Student: The target is a glycolipid transfer protein domain-containing protein from Ditrysia: MLAEHANTNGKPTAAEGVLWLNRALLFFEIVFTQILSHLQANAPEVNMKKIFTVAYEGSVKKYHNWVTQQIFAFICKMSPSFPQVVKSFEMENDLSGFETKIESFQITLHLVRCKIDDFFRENNIIPEPKPDA

The starting minibinder is: MKKIKKIIFIIFILKFIFRAAAPGFSDENIKKTIEMIDKLMESFGPDAGFEFIYEILSYAKNIYKEELERRKKQ

In silico complex, binder last:
């Protein structure tokens, strides 16, 4: 009953969509981790463009060709400011509450990614090793 | 609009990531991914602590559904 996947070199064709979902979740996990780090350090500014760039480099950049990477760079120029991000959560007047909410989201994202990673491992799907943090 | 409209940039990022990759997936791959997303949403429940992940998963599912719809129109 082994499916006759005459597939090349163990590429998990049936799992590709889930693999990219996991990569997108990693992008947002890094974003929230970076925001938390800046807030916990009482950083005078939180530069969302830099944070999105770090998240892109840590999650999906290596899977994108040069043209796609340039499109991300263009999108990144339209990054919201940190105050705009806080406002989008309707927490302009509650930065401590915002920090708590971002921490909750970071934890939740991490748990979901771990569950997806366990699924890959249990099904002999070998996701690419994470780049260095 | 109570969904993630207030985080519109997140939607752009999600669409960018998935649209760059999704055209290379088989229809079966996309359908299985949607099923996986549904299972993930079901296993966590609608608890308040998971509202962001629910929104991200919902957006990702819709993007994949839109790709299937686009393929029907080709």
């Amino acid at each position: 009953m082994l499916a006759e996947h005459a597939n090349t070199n163990g590429k998990p064709t049936a799992a590709e969509g889930v693999l990219w979902l996991n990569r997108a979740l990693l992008f947002f996990e890094i974003v929230f981790t970076q925001i938390l780090s800046h807030l916990q350090a009482n950083a005078p500014e939180v530069n969302m463009k830099k944070i999105f760039t770090v998240a892109y480099e840590g999650s999906v950049k290596k899977y994108h060709n040069w043209v796609t990477q340039q499109i991300f760079a263009f999108i990144c120029k339209m990054s919201p400011s940190f105050p705009q991000v806080v406002k989008s959560f309707e927490m302009e007047n509650d930065l401590s509450g915002f920090e708590t909410k971002i921490e909750s989201f970071q934890i939740t994202l991490h748990l979901v990614r771990c569950k997806i990673d366990d699924f890959f491992r249990e099904n002999n799907i070998i996701p690419e090793p994470k780049p260095d943090a | 609009m109570k969904k993630i409209k207030k985080i519109i940039f997140i939607i752009f990022i999600l669409k960018f990531i998935f649209r760059a990759a999704a055209p290379g997936f088989s229809d079966e791959n996309i359908k299985k991914t949607i099923e996986m997303i549904d299972k993930l949403m079901e296993s966590f429940g609608p608890d308040a602590g998971f509202e962001f992940i629910y929104e991200i998963l919902s957006y990702a599912k819709n993007i994949y559904k839109e790709e299937l719809e686009r393929r029907k129109k080709q």

How does it sit?

Tutor: The structures and binding effects here are computed, and only experiments could confirm them. The binder's first helix lays nonpolar side chains against target residues including Trp20, Phe28 and Ile75. Its second runs from the backbone around target Thr13 to Val112, and its third covers target Phe32, Phe105 and Leu109.

Student: What does Lys32Asp do? That binder lysine, in the second helix, grazes target Ala14.

Tutor: Computed binding goes down. Aspartate still grazes Ala14, but binder Asn29 loses a hydrogen bond and binder Glu51 a salt bridge. Aspartate's poor fit in helices may be responsible.

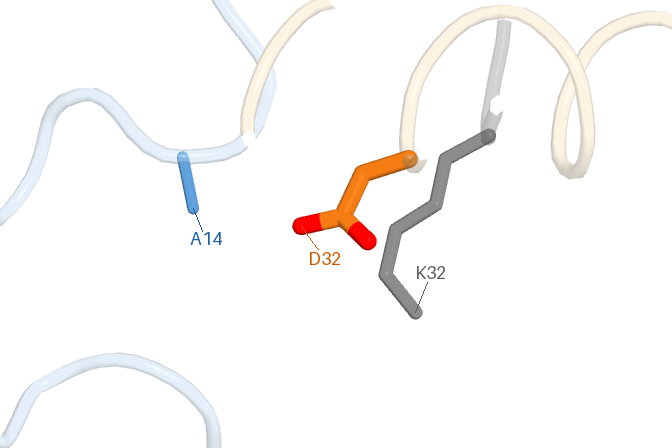
Binder Lys32Asp beside target Ala14, with the old side chain gray, the new one orange and target residues blue. The close-ups each come from a single predicted structure, whose polar contacts are dashed; the text goes by what most predictions agree on, which may be fewer bonds.

Student: And Ile17Met, in the first helix, where isoleucine meets target Trp20, Ala24 and Phe27?

Tutor: It is computed to be unfavorable. No reliable pose emerges, so there are no contacts to explain why.

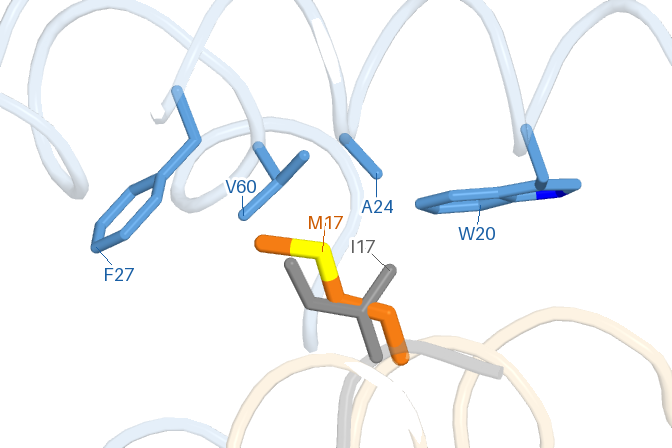
Ile17Met with target Trp20, Ala24, Phe27 and Val60.

Student: Neighboring binder Phe18 rests on target Leu21 and Ala24. What about Phe18Val?

Tutor: Computed binding holds about level. Valine only brushes Ala24, suggesting the ring is dispensable. The starting design remains the current lead.

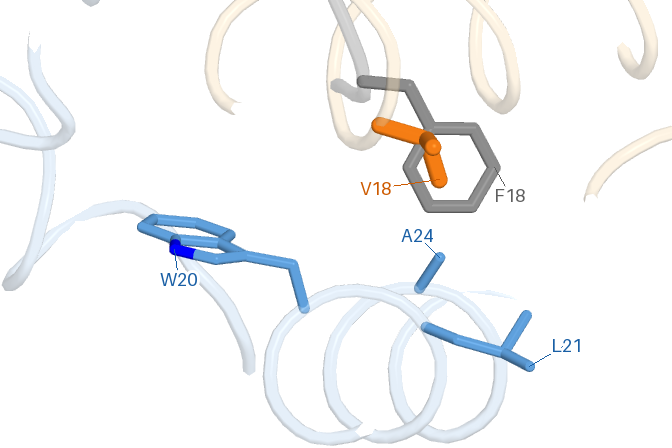
Phe18Val with target Trp20, Leu21 and Ala24.

Student: Ala48Pro changes a third-helix residue with no lasting target contact. What happens?

Tutor: Computed binding goes up, making this candidate the current lead. Proline has no steady contact either; it may stiffen the start of the helix.

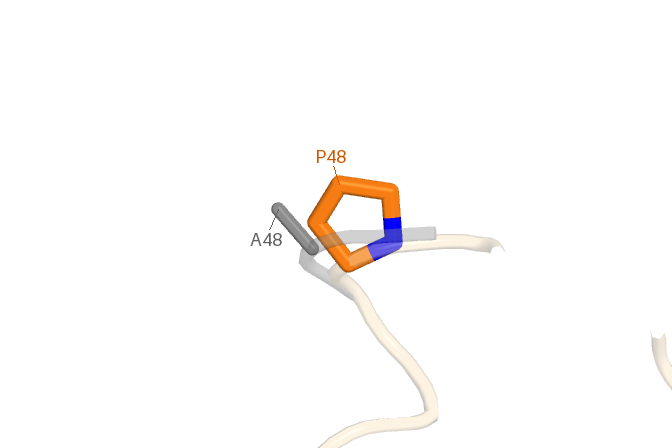
Ala48Pro, with no target residue near enough to draw.

Student: How about Ile7His, in the first helix against target Ser88 and Phe89?

Tutor: Computed binding hardly moves, so the edit is left out. Histidine keeps both contacts, suggesting a tolerant position.

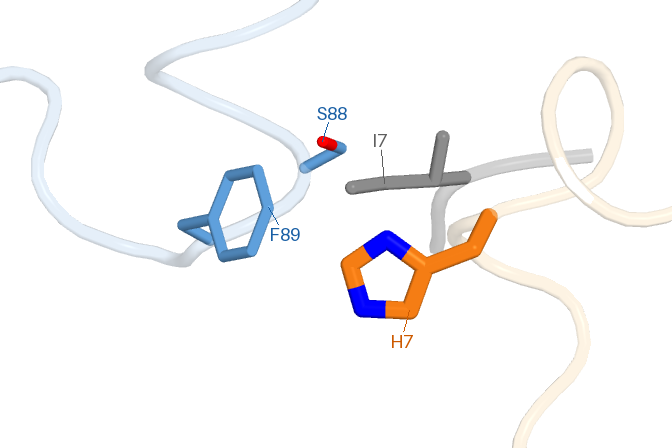
Ile7His with target Ser88 and Phe89.

Student: And Ile10Val, a turn along, against target Phe28?

Tutor: Computed binding is essentially unchanged, and the current lead stays. Valine still reaches Phe28, so the extra carbon seems unnecessary.

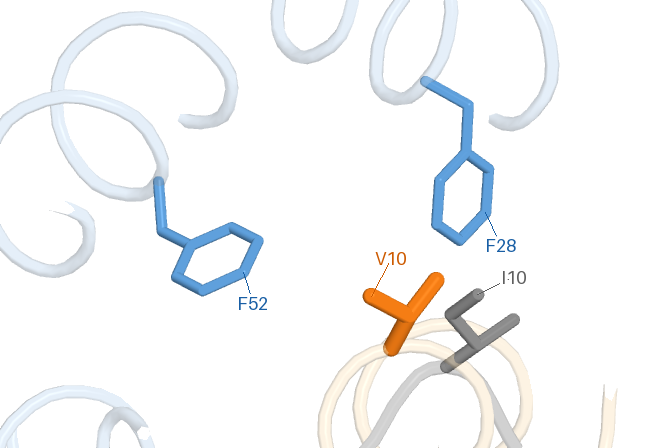
Ile10Val with target Phe28 and Phe52.

Student: What of Ile10Val + Lys32Glu? Binder Ile10 touches target Phe28, while Lys32 now has no steady partner.

Tutor: The pair is computed to be about neutral and is not kept. Valine retains Phe28, and glutamate meets target Ala15. Negative charge alone therefore seems unlikely to explain the aspartate result.

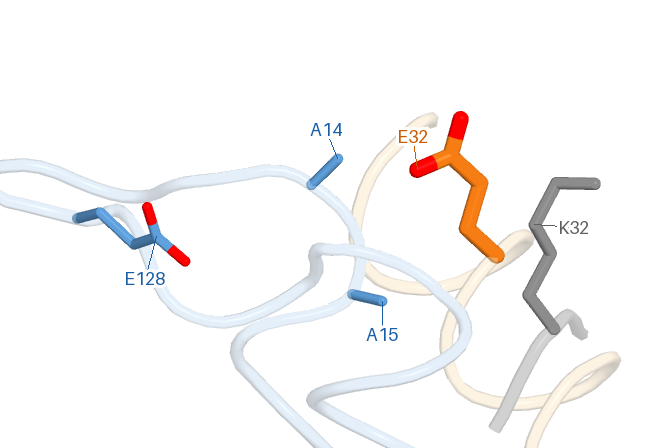
Lys32Glu with target Ala14, Ala15 and Glu128.

Student: In the current lead, Ile17 rests on target Ala24. What does Ile17Gln do?

Tutor: Computed binding goes down. Glutamine still touches Ala24, but its amide probably suits this greasy patch poorly. Since methionine also fared worse, isoleucine's branched shape may matter too.

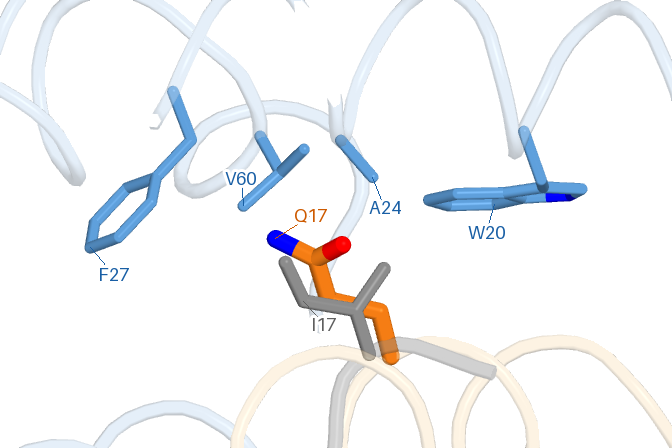
Ile17Gln with target Trp20, Ala24, Phe27 and Val60.

Student: And Phe12Leu, where the first-helix ring lies on target Ile75?

Tutor: This is computed to be favorable and joins Pro48 in the current lead. Leucine touches target Ile75 and Met78, and binder Phe16 gains target Tyr56. A smaller side chain may let the helix settle better.

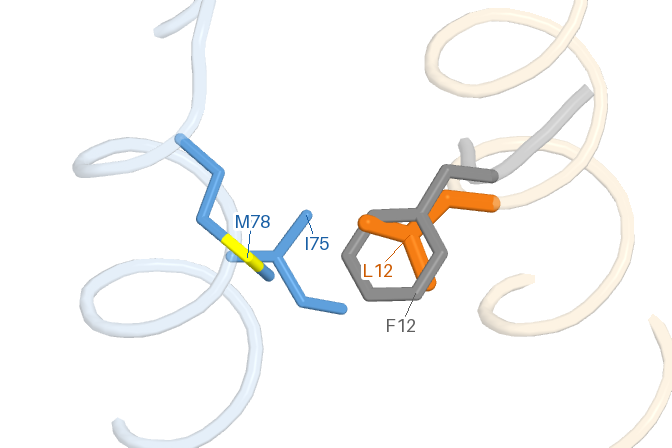
Phe12Leu with target Ile75 and Met78.

Student: What about Leu12Phe + Phe52Ile? Leu12 has those contacts, and the binder's third-helix Phe52 sits among target Phe28, Phe32, Phe105 and Leu109.

Tutor: Computed binding goes down sharply. Phe12 keeps leucine's partners, but Ile52 retains only Phe105. Lost aromatic packing is a plausible cause, though undoing Leu12 may contribute.

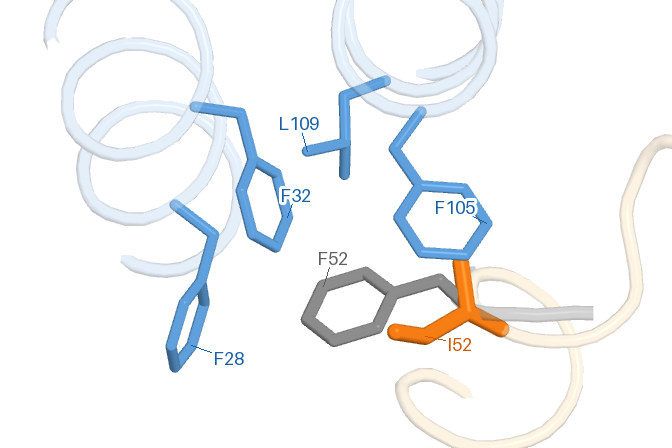
Phe52Ile with target Phe28, Phe32, Phe105 and Leu109.

Student: And Phe52Met alone, in that same cluster?

Tutor: It is computed to be strongly unfavorable. Methionine touches target Phe32, Phe89 and Phe105 but misses Phe28 and Leu109. The cluster appears to need a broad ring rather than just any nonpolar group.

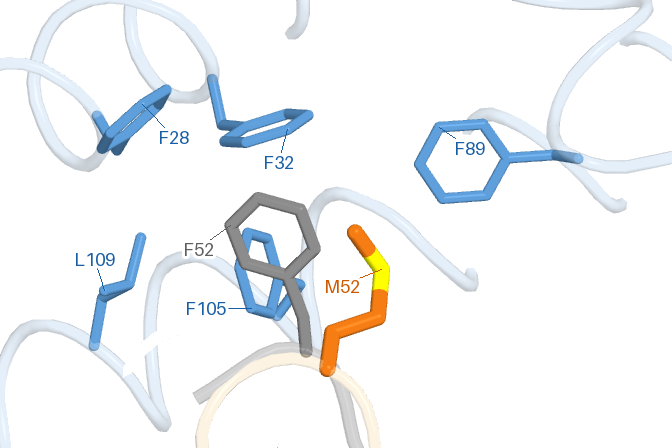
Phe52Met with target Phe28, Phe32, Phe89, Phe105 and Leu109.

Student: How does Lys32Asp fare in the current lead, where lysine leans on target Ala14?

Tutor: Computed binding goes down steeply. Aspartate keeps Ala14, but binder Ile17 and Ile37 lose target Trp20 and Leu21, respectively. Again, a disturbed helix could be the cause.

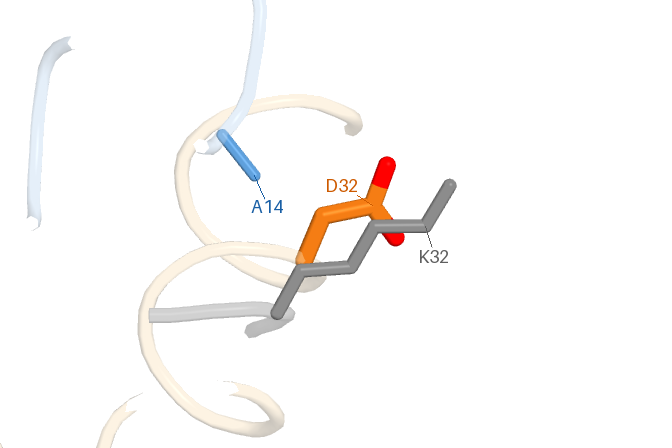
Lys32Asp with target Ala14.

Student: Consider Phe9Val + Ile53Leu. The binder's first-helix Phe9 touches target Phe52, Met78, Ser79 and Pro80; its third-helix Ile53 touches target Val112.

Tutor: Together they are computed to be very unfavorable. Both keep their partners, although binder Ile13 loses target Phe28 and binder Ile17 loses target Trp20. The first helix may shift, but neither edit can be singled out.

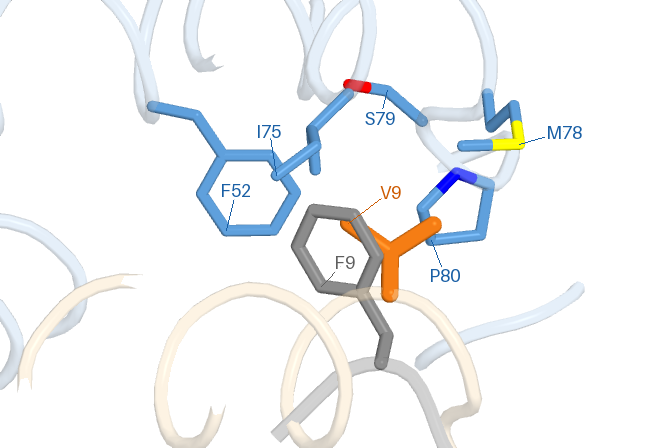
Phe9Val with target Phe52, Ile75, Met78, Ser79 and Pro80.

Student: What about Asn29Val? This second-helix asparagine touches target Thr13 and Ala14 and hydrogen-bonds to Thr13's backbone.

Tutor: Computed binding goes down a long way. Valine touches both residues but cannot make the bond, which probably anchors this end of the helix.

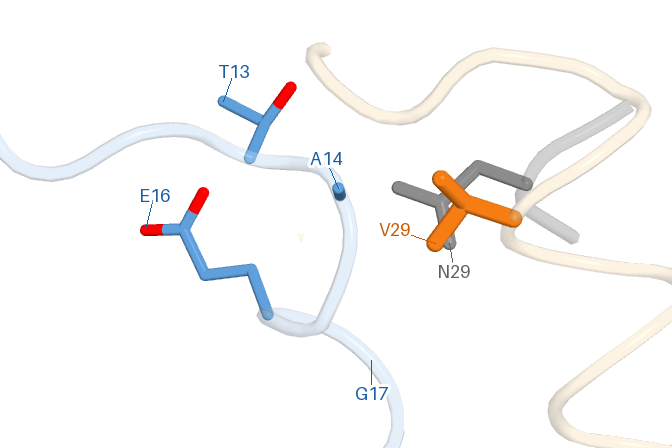
Asn29Val with target Thr13, Ala14, Glu16 and Gly17.

Student: And Ile10Phe + Phe16Ile, in the first helix? Ile10 meets target Phe28, while Phe16 spans target Tyr56, His64, Thr68, Ile71, Phe72 and Ile75.

Tutor: That candidate is computed to be unfavorable. Phe10 adds target Phe52, but Ile16 gives up Tyr56, His64 and Thr68. An underfilled pocket may explain it, though the edits' effects cannot be separated.

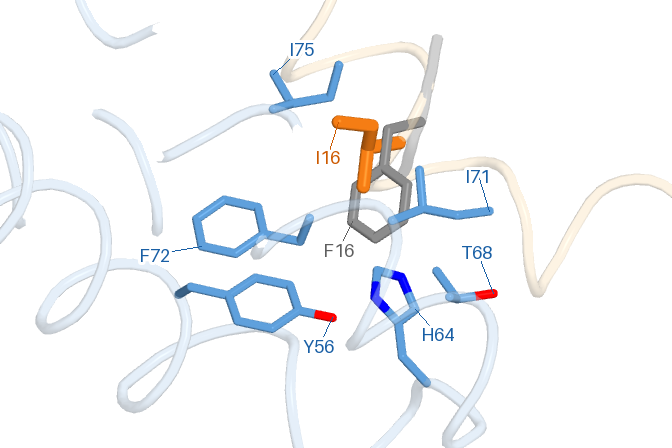
Phe16Ile with target Tyr56, His64, Thr68, Ile71, Phe72 and Ile75.

Student: What does Phe9Gln do, replacing the ring against target Phe52, Met78, Ser79 and Pro80?

Tutor: Computed binding goes down markedly. Glutamine keeps only Phe52 and Pro80. As the valine candidate also hints, this site seems to favor a large nonpolar side chain.

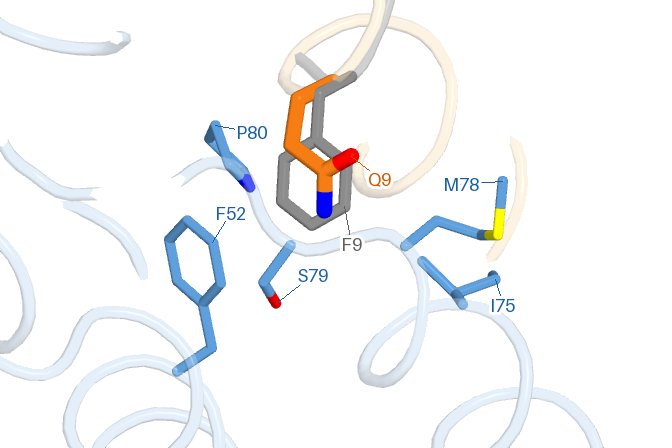
Phe9Gln with target Phe52, Ile75, Met78, Ser79 and Pro80.

Student: How about Lys5Phe + Leu12Phe? In the first helix, Lys5 skims target Gln84, and Leu12 touches target Ile75 and Met78.

Tutor: Computed binding goes down. Phe5 finds no stable partner, and Phe12 keeps both contacts. This fits the earlier preference for leucine, although Phe5 may carry its own cost.

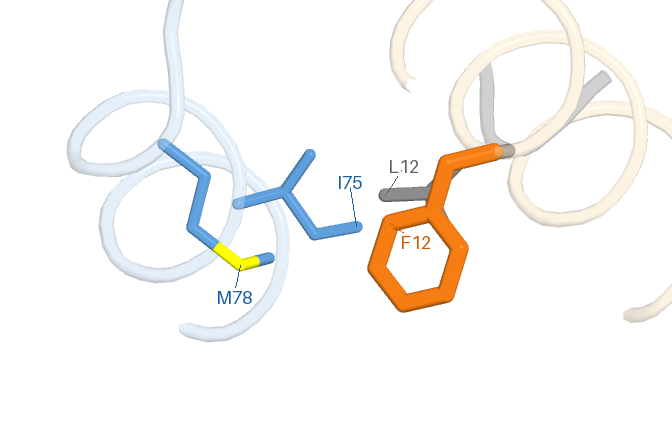
Leu12Phe with target Ile75 and Met78.

Student: And Ala20Glu + Ile53Val? Binder Ala20, in the loop after the first helix, just reaches target His64 and Thr68; Ile53 rests on target Val112.

Tutor: Computed binding goes up, and both edits enter the current lead. Glutamate lies against His64 and hydrogen-bonds to target Thr68 and to both the side chain and backbone of target Asn65. Valine touches target Leu109 as well as Val112. The new polar network may help, but neither edit appears alone.

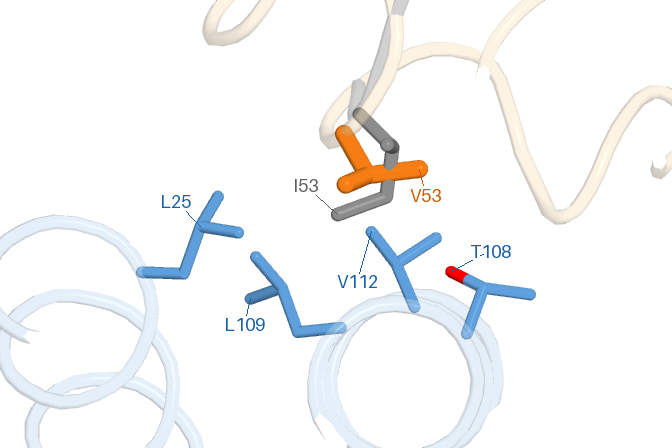
Ile53Val with target Leu25, Thr108, Leu109 and Val112.

Student: What about Thr33Val? This second-helix threonine touches target Gly17 and Val18 and hydrogen-bonds to Val18's backbone.

Tutor: It is computed to be highly unfavorable. Valine touches target Ala14 and Gly17, without the bond. The two side chains are similar in size, so the missing hydroxyl is the likely cause.

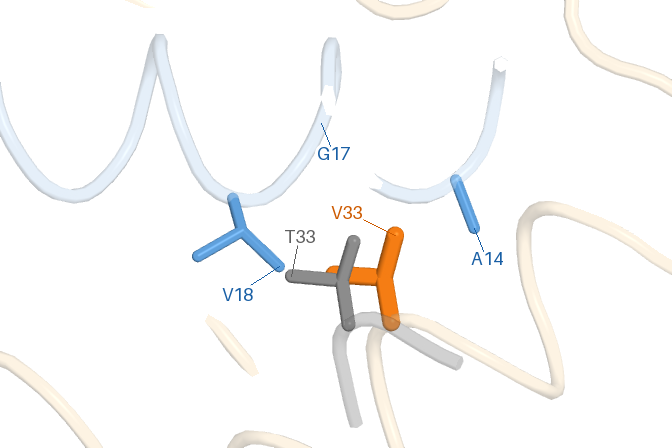
Thr33Val with target Ala14, Gly17 and Val18.

Student: Which design comes out best overall?

Tutor: The one carrying Phe12Leu + Ala20Glu + Ala48Pro + Ile53Val. Its computed binding is far above the start's, and its interface is confidently predicted. Its sequence is: MKKIKKIIFIILILKFIFREAAPGFSDENIKKTIEMIDKLMESFGPDPGFEFVYEILSYAKNIYKEELERRKKQ

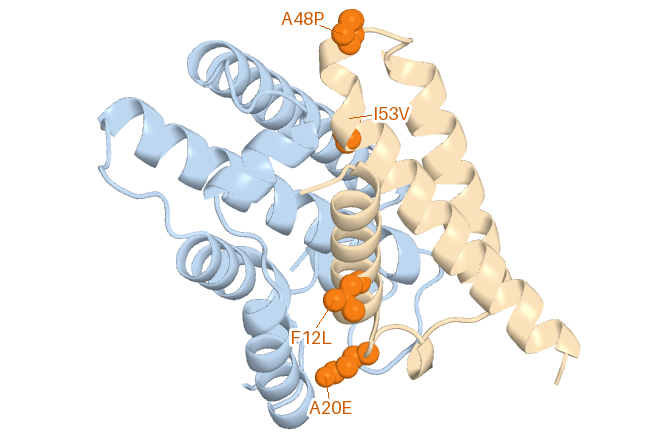
The final complex, with the target pale blue, the binder pale orange and side chains that differ from the start as orange spheres.

Student: So what does this target want from a binder?

Tutor: The predictions favor aromatic rings at binder positions 9 and 52, and probably 16, to fill largely nonpolar sites, along with isoleucine at 17 and leucine at 12. They also favor binder Asn29 and Thr33, whose polar groups bond to the target's backbone, Pro48 in the third helix, and Glu20 with Val53 as a pair.

Binder positions 7, 10 and 18 tolerate histidine, valine and valine, respectively. The predictions argue against aspartate at 32, long flexible side chains at 17, replacing the anchoring rings, and trading hydrogen bonds to the target's backbone for nonpolar contact alone.